Interviewer: The target is a putative carbohydrate-binding module of the glycosyl hydrolase family 98 type, from a Streptomyces protein, and the binder is a nanobody.

Target sequence: MTTLTPIKEEQSSLDIGPQTVNLKSHPLTMYSPCSETTWQLDRKYTSFTAQYGVTDDWDKVPEQFTIWVDGTERLHATKDAGNTPGKVTLDVSNALRITLQTWPCYPYDPGLAVWIDPVLTAK

Starting design: QLQLVESGGGLVQAGGSLRLSCTASGSTLYWGWFRQGPGKEREFVAYIVVSDGSTYYADSVKGRFTISRDNAKNTLYLQMNSLKSEDTAVYYCAATFYDNPANTVWGKGTRVTVSS

Backbone model:
């Protein structure tokens, strides 16, 4: 997924690199203070998997993590500092678009919202 | 077209109260208030997760401001008590709508001025 170019990026672009969530380092993550990022899938994939959480320096209200697939909410989870990363597995075999969202957005405070090991499995 | 329309801003003396309203044109998932003071970045104030009713507040307003929602009127409220001069800002309503989840929708804002 990190090698795909998004078709839309709002609030912030996702950066790629290592991040630490709940005292564990993860070498491959997509992260930002907050973002709304959409990829075109064109029904080329079977599944999406990831973990998700916020960095340990998160000093904000809890962040909402949402995945939208073709306009339908498929994940809705709340994360705060020190929480165990969430895990998600989605069947996207008929999906045209996926959006990864973290909300709310106030980027001048410490902390990053993180998608850990995000993978789209090809058909 | 998805819209958020704020009202209820005005001039108020320190220690006073105001209630802001925000009417939405559609179903919301995340719905909240932000503000931008003179010469400052836009900052978070409070939000509600509409699906489960959970509420969250910035530390600077906790205990003074209350966010609530009237589902029948599709309206979000911000009750602002014990107002301080540092609460002077343009207050913006913002939401994620189920009908267009890829974008946060913003209202045009309502001005609050707190005089000392």
């Amino acid at each position: 997924m990190t090698t795909l170019t998004p078709i839309k990026e709002e609030q912030s672009s996702l950066d790629i690199g290592p991040q630490t969530v709940n005292l564990k380092s993860h070498p491959l993550t997509m992260y930002s203070p907050c973002s709304e990022t959409t990829w075109q899938l064109d029904r080329k994939y079977t599944s999406f998997t990831a973990q998700y959480g916020v960095t340990d320096d998160w000093d904000k209200v809890p962040e909402q993590f949402t995945i939208w697939v073709d306009g339908t909410e498929r994940l809705h989870a709340t994360k705060d500092a020190g929480n165990t990363p969430g895990k998600v597995t989605l069947d996207v075999s008929n999906a045209l678009r996926i959006t990864l969202q973290t909300w709310p957005c106030y980027p001048y405070d410490p902390g990053l919202a993180v998608w850990i090991d995000p993978v789209l499995t090809a058909k | 077209q998805l819209q958020l329309v704020e009202s209820g801003g005005g001039l108020v003396q320190a220690g006073g109260s105001l209630r802001l309203s925000c009417t939405a044109s559609g179903s919301t998932l995340y719905w909240g208030w932000f503000r931008q003071g003179p010469g400052k970045e836009r900052e978070f104030v409070a939000y509600i997760v509409v699906s489960d009713g959970s509420t969250y507040y910035a530390d600077s307003v906790k205990g003074r401001f209350t966010i609530s929602r009237d589902n029948a009127k599709n309206t979000l409220y911000l009750q602002m008590n014990s107002l301080k001069s540092e609460d002077t800002a343009v207050y913006y309503c913002a939401a994620t709508f189920y009908d267009n989840p890829a974008n946060t929708v913003w209202g045009k804002g309502t001005r609050v001025t707190v005089s000392s």

How does this design sit on the target?

Designer: It covers a set of strands and their adjoining loops. Binder Y30 and Y47 both lie against target Q64 and W103, while binder F44 and Y56 meet target V61. Binder L29, Y98 and P101 gather around target W68, and binder T104 hydrogen-bonds to target E36 and W103. Numbering is sequential along each chain, with no antibody scheme. Every structure here is predicted, and every outcome is computed from those structures rather than measured.

Interviewer: The first mutant combines P101Y and A102R in the binder. What happens?

Designer: P101 rests on target W68 and G71, and A102 grazes target K8, E10, E36, T38 and T99. The modelled interaction gets far weaker, and no reliable pose emerges. Both new side chains are much larger, so crowding is plausible.

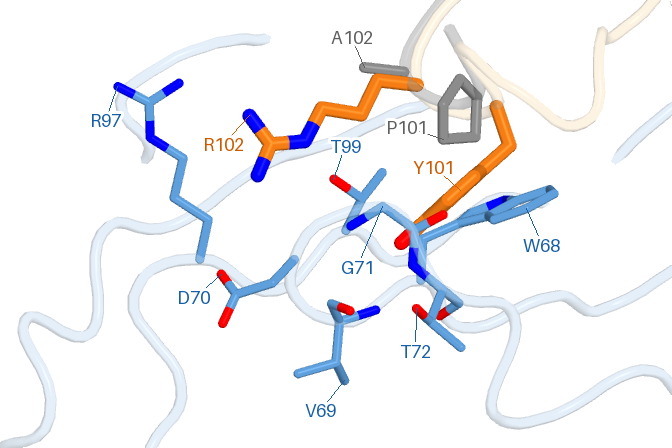
P101Y and A102R are overlaid on the earlier pose near target W68, G71 and T99, with old side chains gray, new ones orange and target residues blue. Only one of the repeated predictions is pictured each time, with dashes for its possible hydrogen bonds; the description keeps to bonds found in a majority of the models.

Interviewer: Back on the starting design, what about Y47Q with A102H?

Designer: Y47 lies against target V61, Q64, W103 and P104, hydrogen-bonding to Q64 and the backbone of P62, while A102 makes only glancing contact. This mutant has a much weaker modelled interaction and cannot be placed with confidence. Glutamine can hydrogen-bond, but probably cannot replace the ring's broad packing.

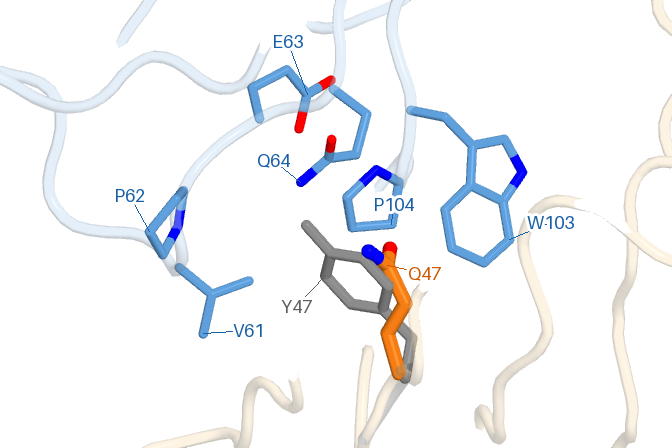
Y47Q is overlaid on the earlier pose beside target V61, Q64 and W103.

Interviewer: And Y47W with P101Y?

Designer: These replace the tyrosine spanning target V61 to W103 and the proline on target W68. The modelled interaction again weakens sharply, with no dependable pose. Tryptophan is aromatic, but it is bulkier and lacks the hydroxyl. Either mutation could be responsible.

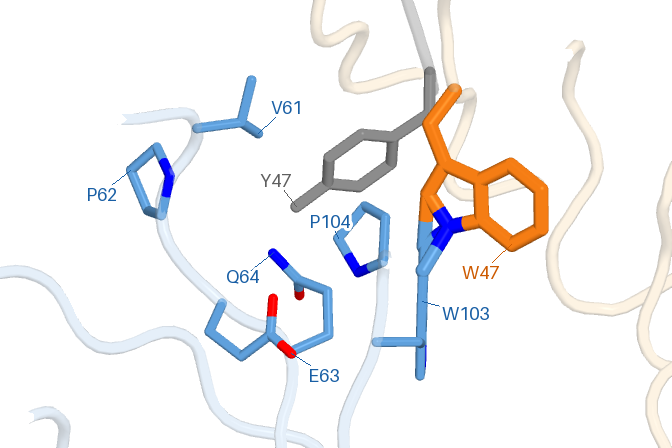
Y47W is shown among target V61, P62, Q64 and W103.

Interviewer: How does W31M with N103K compare?

Designer: W31 only brushes target W103, and binder N103 hydrogen-bonds to target K8. The modelled interaction gets stronger, making this mutant the running best. M31 stays at the margin, while binder K103 gives up the K8 bond and uses its backbone to bond with target E36. A positive charge may suit the acidic target E10 and E36, though neither mutation is tested alone.

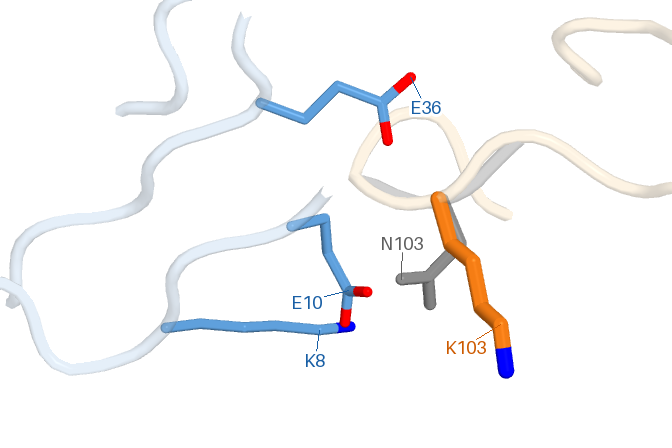
N103K is shown with target K8, E10 and E36.

Interviewer: With both carried forward, what do V49L and T96Q do?

Designer: V49 leans on target Q64, and T96 hydrogen-bonds to target Q101. The result is a far weaker modelled interaction, without a trustworthy pose. Both mutations lengthen a compact, branched side chain, which may disturb the local fit.

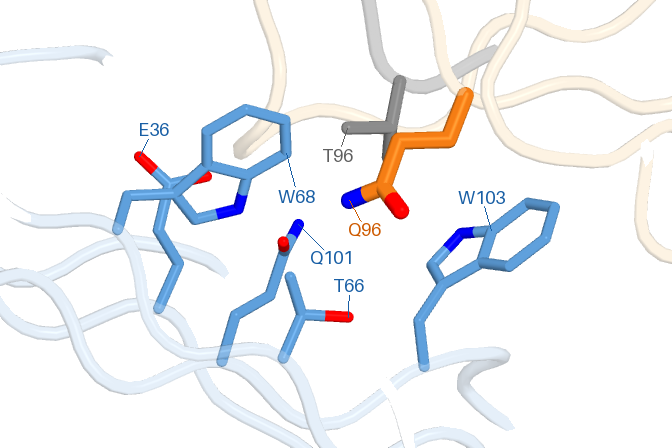
T96Q is shown near target W68, Q101 and W103.

Interviewer: What about Y47L with A102R?

Designer: Y47 supplies packing and hydrogen bonds around target Q64, and A102 skims the surface near target E36. The modelled interaction becomes much weaker, and the placement is uncertain. Leucine is hydrophobic but has neither ring nor hydroxyl, and arginine may not fit where alanine does.

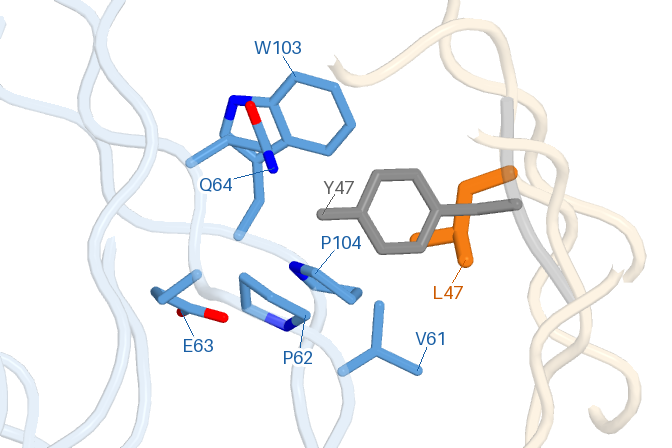
Y47L is shown beside target V61, Q64, W103 and P104.

Interviewer: Suppose the mutations are T96V and P101L?

Designer: In the running best, T96 bonds to target Q101 and binder P101 rests on target W68. The modelled interaction is essentially unchanged, so neither is kept. V96 trades the hydrogen bond for packing against target W68, Q101 and W103, while L101 merely grazes target G71. Binder L29 reaches target H76, and binder A102 gains packing on target W68 and a backbone bond to Q101, but binder Y98 leaves W68. The gains and losses may cancel.

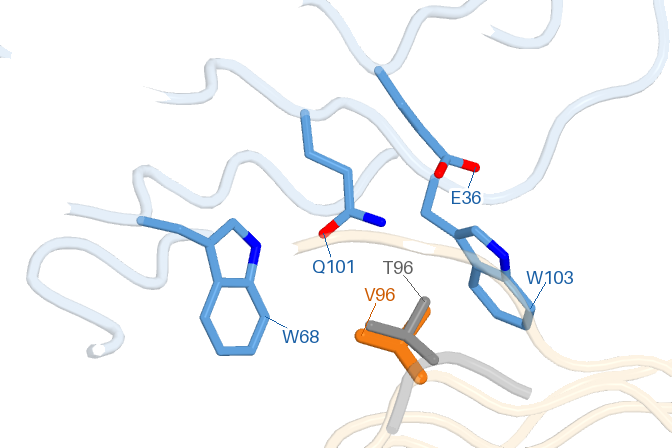
T96V is shown with target W68, Q101 and W103.

Interviewer: And T96K with T104S?

Designer: T96 bonds to target Q101, while T104 bonds to target E36 through backbone and side chain, and to target W103. Here the modelled interaction is far weaker, with no reliable pose. Serine keeps a hydroxyl, so the long, charged lysine beside the target's tryptophans seems the likelier cause, though it is not isolated.

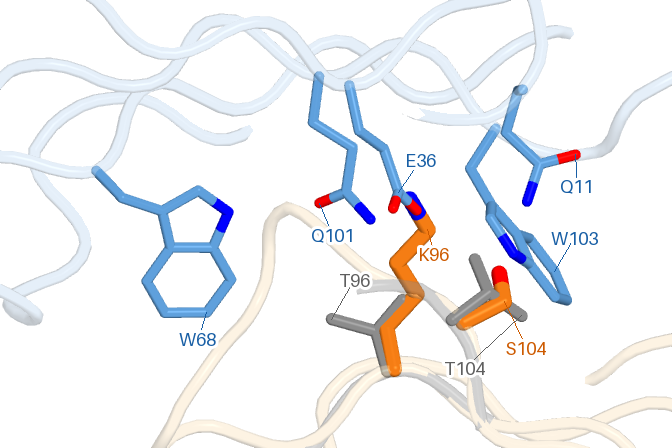
T96K and T104S are overlaid on the earlier pose near target E36, Q101 and W103.

Interviewer: What follows from Y30L with T104F?

Designer: Y30 lies against target Q64, H76 and W103 and hydrogen-bonds to T66 and H76. T104 bonds to target E36 and W103. The modelled interaction weakens greatly, and the nanobody shifts. L30 now meets target W103 and P104, and binder F104 also meets P104. Binder F44 and Y47 gain packing on target P62, binder F34 moves from target W103 to Y106, and binder L29 leaves target W68. Removing both hydroxyls may let the binder slide toward the loops.

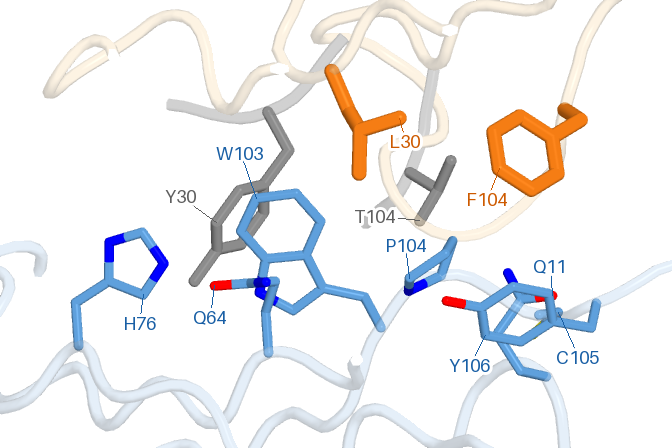
Y30L and T104F are shown with target Q64, H76, W103 and P104.

Interviewer: How does G32T with Y47W fare?

Designer: G32 scarcely reaches target W103, whereas Y47 packs against it and its neighbors. A far weaker modelled interaction results, with no convincing placement. Both mutations add bulk near that tryptophan, where room may be limited.

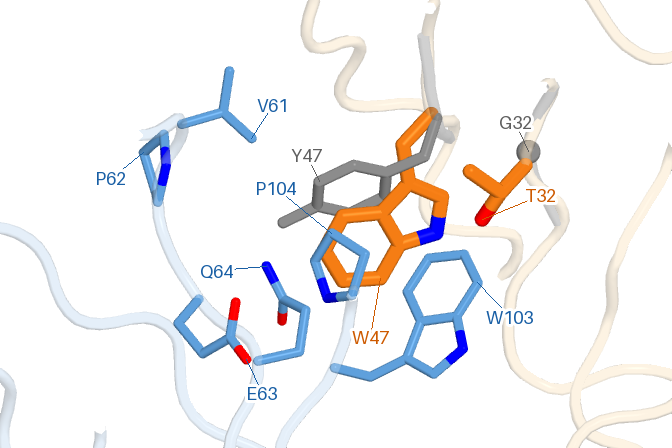
Y47W and G32T are overlaid on the earlier pose near target V61, Q64 and W103.

Interviewer: And Y30L paired with T96Y?

Designer: The old side chains hydrogen-bond to the target, Y30 to T66 and H76, and T96 to Q101. The modelled interaction gets weaker. L30 still touches target Q64 and W103, and Y96 lies against Q101, but those bonds are gone. Binder T104 also loses its side-chain bonds, although binder A102 gains contact with target W68. Packing apparently does not make up for the lost polar contacts.

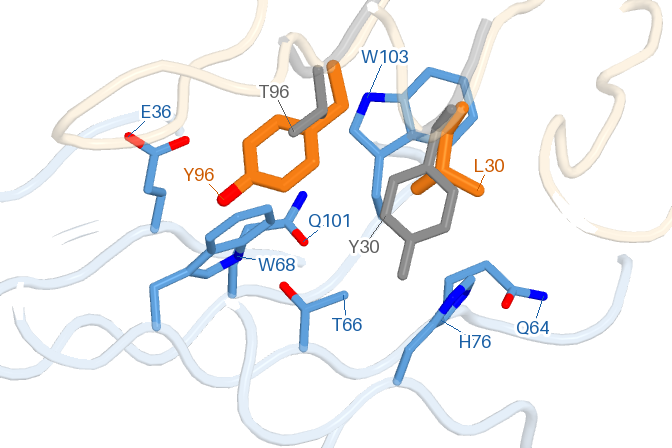
Y30L and T96Y are shown among target Q64, T66, H76, Q101 and W103.

Interviewer: What about Y47P with Y98F?

Designer: Y47 covers the patch around target V61 and Q64, and Y98 leans on target W68. The modelled interaction is much weaker, and the pose is unresolved. Proline removes the aromatic ring and constrains the backbone, probably a greater disturbance than losing the hydroxyl of Y98.

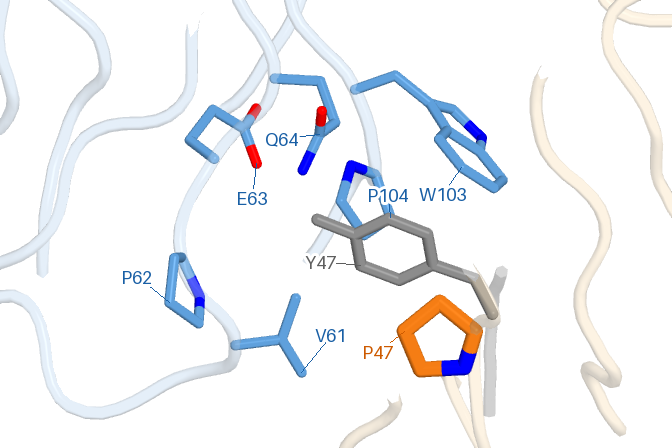
Y47P is shown beside target V61, P62, Q64 and W103.

Interviewer: And if Y98F comes with A102N?

Designer: Y98 contacts target W68, while A102 sits lightly by target E36, T38 and T99. This pair also leaves the modelled interaction far weaker, with no dependable pose. Every larger residue tried at binder position 102 accompanies such a drop, which suggests tight space, but Y98F may contribute.

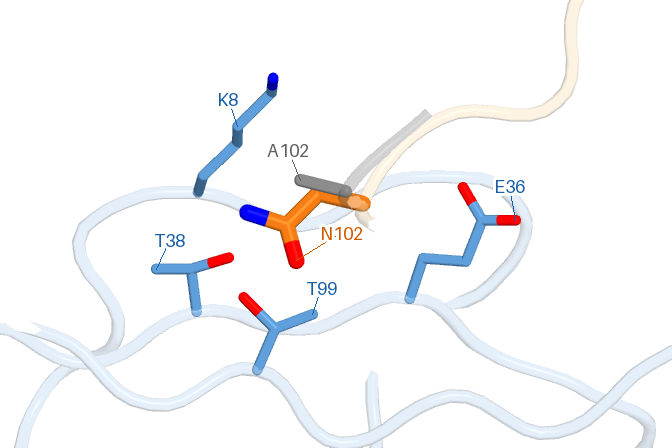
A102N is overlaid on the earlier pose near target K8, E36, T38 and T99.

Interviewer: What do V49N and T104M give?

Designer: V49 touches target Q64, and T104 bonds to target E36 and W103. The modelled interaction weakens steeply, and the binder cannot be confidently placed. Methionine has no hydroxyl for those side-chain bonds, and asparagine makes a nonpolar contact polar, so both may cost something.

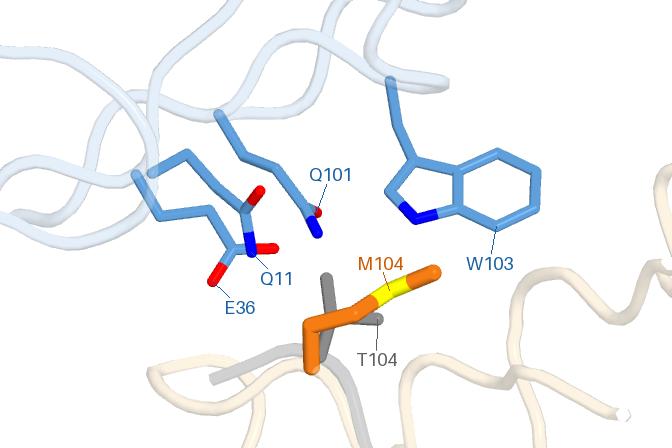
T104M is overlaid on the earlier pose near target E36, Q101 and W103.

Interviewer: How about Y30I with T104S?

Designer: Y30 bonds to target T66 and H76, and T104 to target E36 and W103. The modelled interaction comes out weaker. I30 keeps only the packing on target Q64 and W103. S104 holds target E36 but bonds to Q101 instead of W103, and binder T96 loses its own bond to Q101. New contacts, including a bond from binder Y98 to target E73, seem insufficient to compensate.

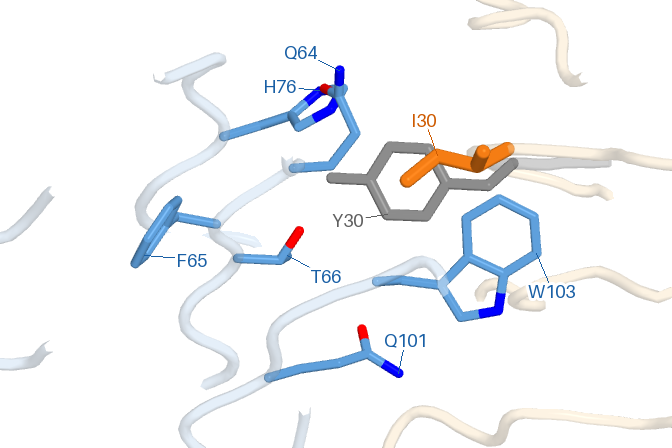
Y30I is shown with target Q64, T66, H76 and W103.

Interviewer: What happens with L29R and T96V?

Designer: L29 rests on target W68, and T96 bonds to target Q101. The modelled interaction gets far stronger, and this mutant becomes the running best. R29 lies along target W68, E73 and H76, forming a salt bridge with E73 and a hydrogen bond to H76, which loses its bond to binder Y30. V96 fits against target Q101 and W103. Binder P101 gains a backbone bond to target Q101, and binder A102 settles on target T99. Arginine plausibly preserves leucine's packing while adding a complementary charge, though valine may share the credit.

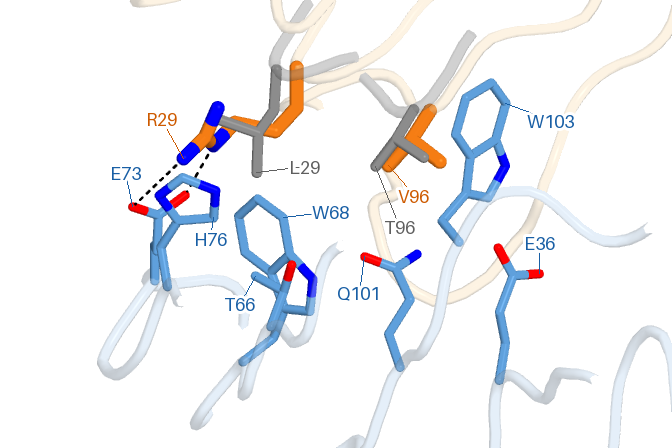
L29R and T96V are shown among target W68, E73, H76, Q101 and W103.

Interviewer: Building on that design, what do R29K and Y98A do?

Designer: R29 engages target W68, E73 and H76, and Y98 also covers W68. The modelled interaction turns much weaker. K29 keeps the salt bridge and hydrogen bond but no longer packs against E73, and A98 hardly reaches W68. Binder V96 loses target Q101, while binder Y30 regains its bond to target H76. Charge alone seems insufficient when packing is lost, though the two mutations cannot be separated.

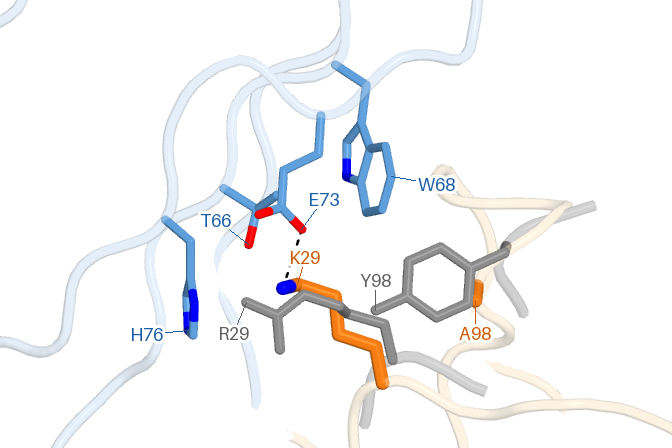
R29K and Y98A are shown with target W68, E73 and H76.

Interviewer: And R29Y with Y56L?

Designer: R29 pairs with target E73, and Y56 lies on target V61 and P62. This gives a far weaker modelled interaction and no reliable pose. Tyrosine cannot form the salt bridge, and leucine may cover the loop less well than a ring.

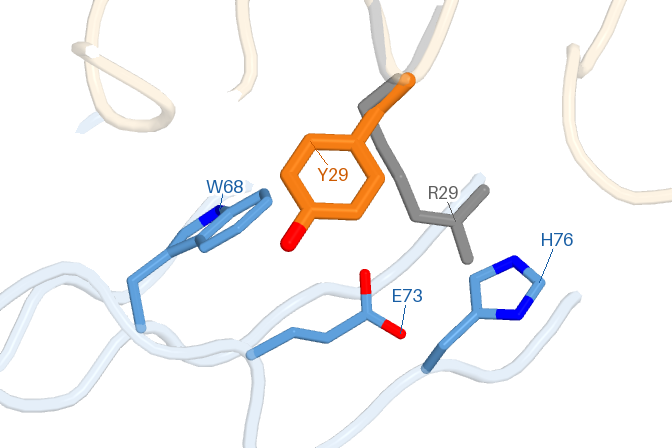
R29Y is overlaid on the earlier pose near target W68, E73 and H76.

Interviewer: What about V96N with T104K?

Designer: V96 sits against target Q101 and W103, and T104 bonds to target E36 and W103. The modelled interaction gets much weaker, leaving the placement uncertain. Asparagine may pack less well than valine, and lysine, although opposite in charge to E36, is probably too long to reproduce threonine's bonds.

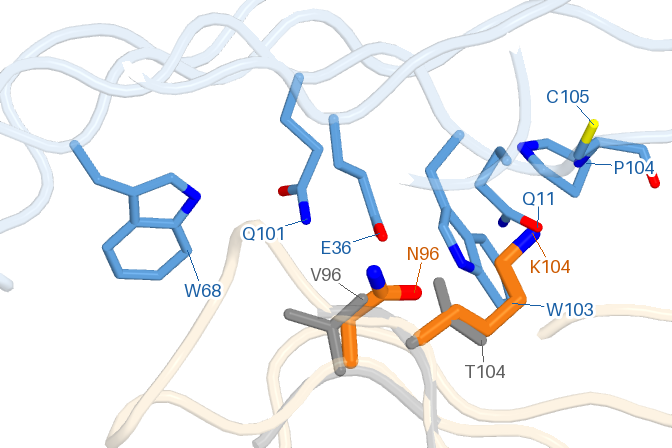
T104K and V96N are overlaid on the earlier pose near target E36, Q101 and W103.

Interviewer: Which design ranks best overall?

Designer: The one carrying L29R, W31M, T96V and N103K. Its modelled interaction is far stronger than the starting design's, and its interface is predicted with confidence.

Final design: QLQLVESGGGLVQAGGSLRLSCTASGSTRYMGWFRQGPGKEREFVAYIVVSDGSTYYADSVKGRFTISRDNAKNTLYLQMNSLKSEDTAVYYCAAVFYDNPAKTVWGKGTRVTVSS

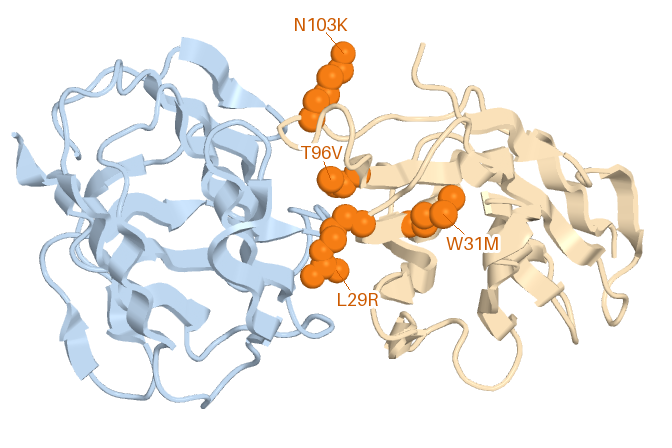
The whole final complex is shown with the target pale blue, the binder pale orange and the side chains that differ from the start as orange spheres.

Interviewer: So what does this target want from a binder?

Designer: The predictions favor tyrosines at binder positions 30 and 47, combining hydrogen bonds with packing on target Q64 and W103. They favor arginine at 29, facing target W68, E73 and H76, a compact valine at 96 against target Q101 and W103, and threonine at 104 to bond with target E36 and W103. Binder Y98 and P101 cover target W68, binder F44 and Y56 provide rings against target V61, and binder E41 meets target Y108. Binder M31 and K103 are favored as a pair.

The predictions argue against replacing binder Y30, Y47, Y98 or T104, enlarging A102, or putting lysine or an amide side chain at 96. Because every mutant carries two mutations, each single-position preference remains an inference.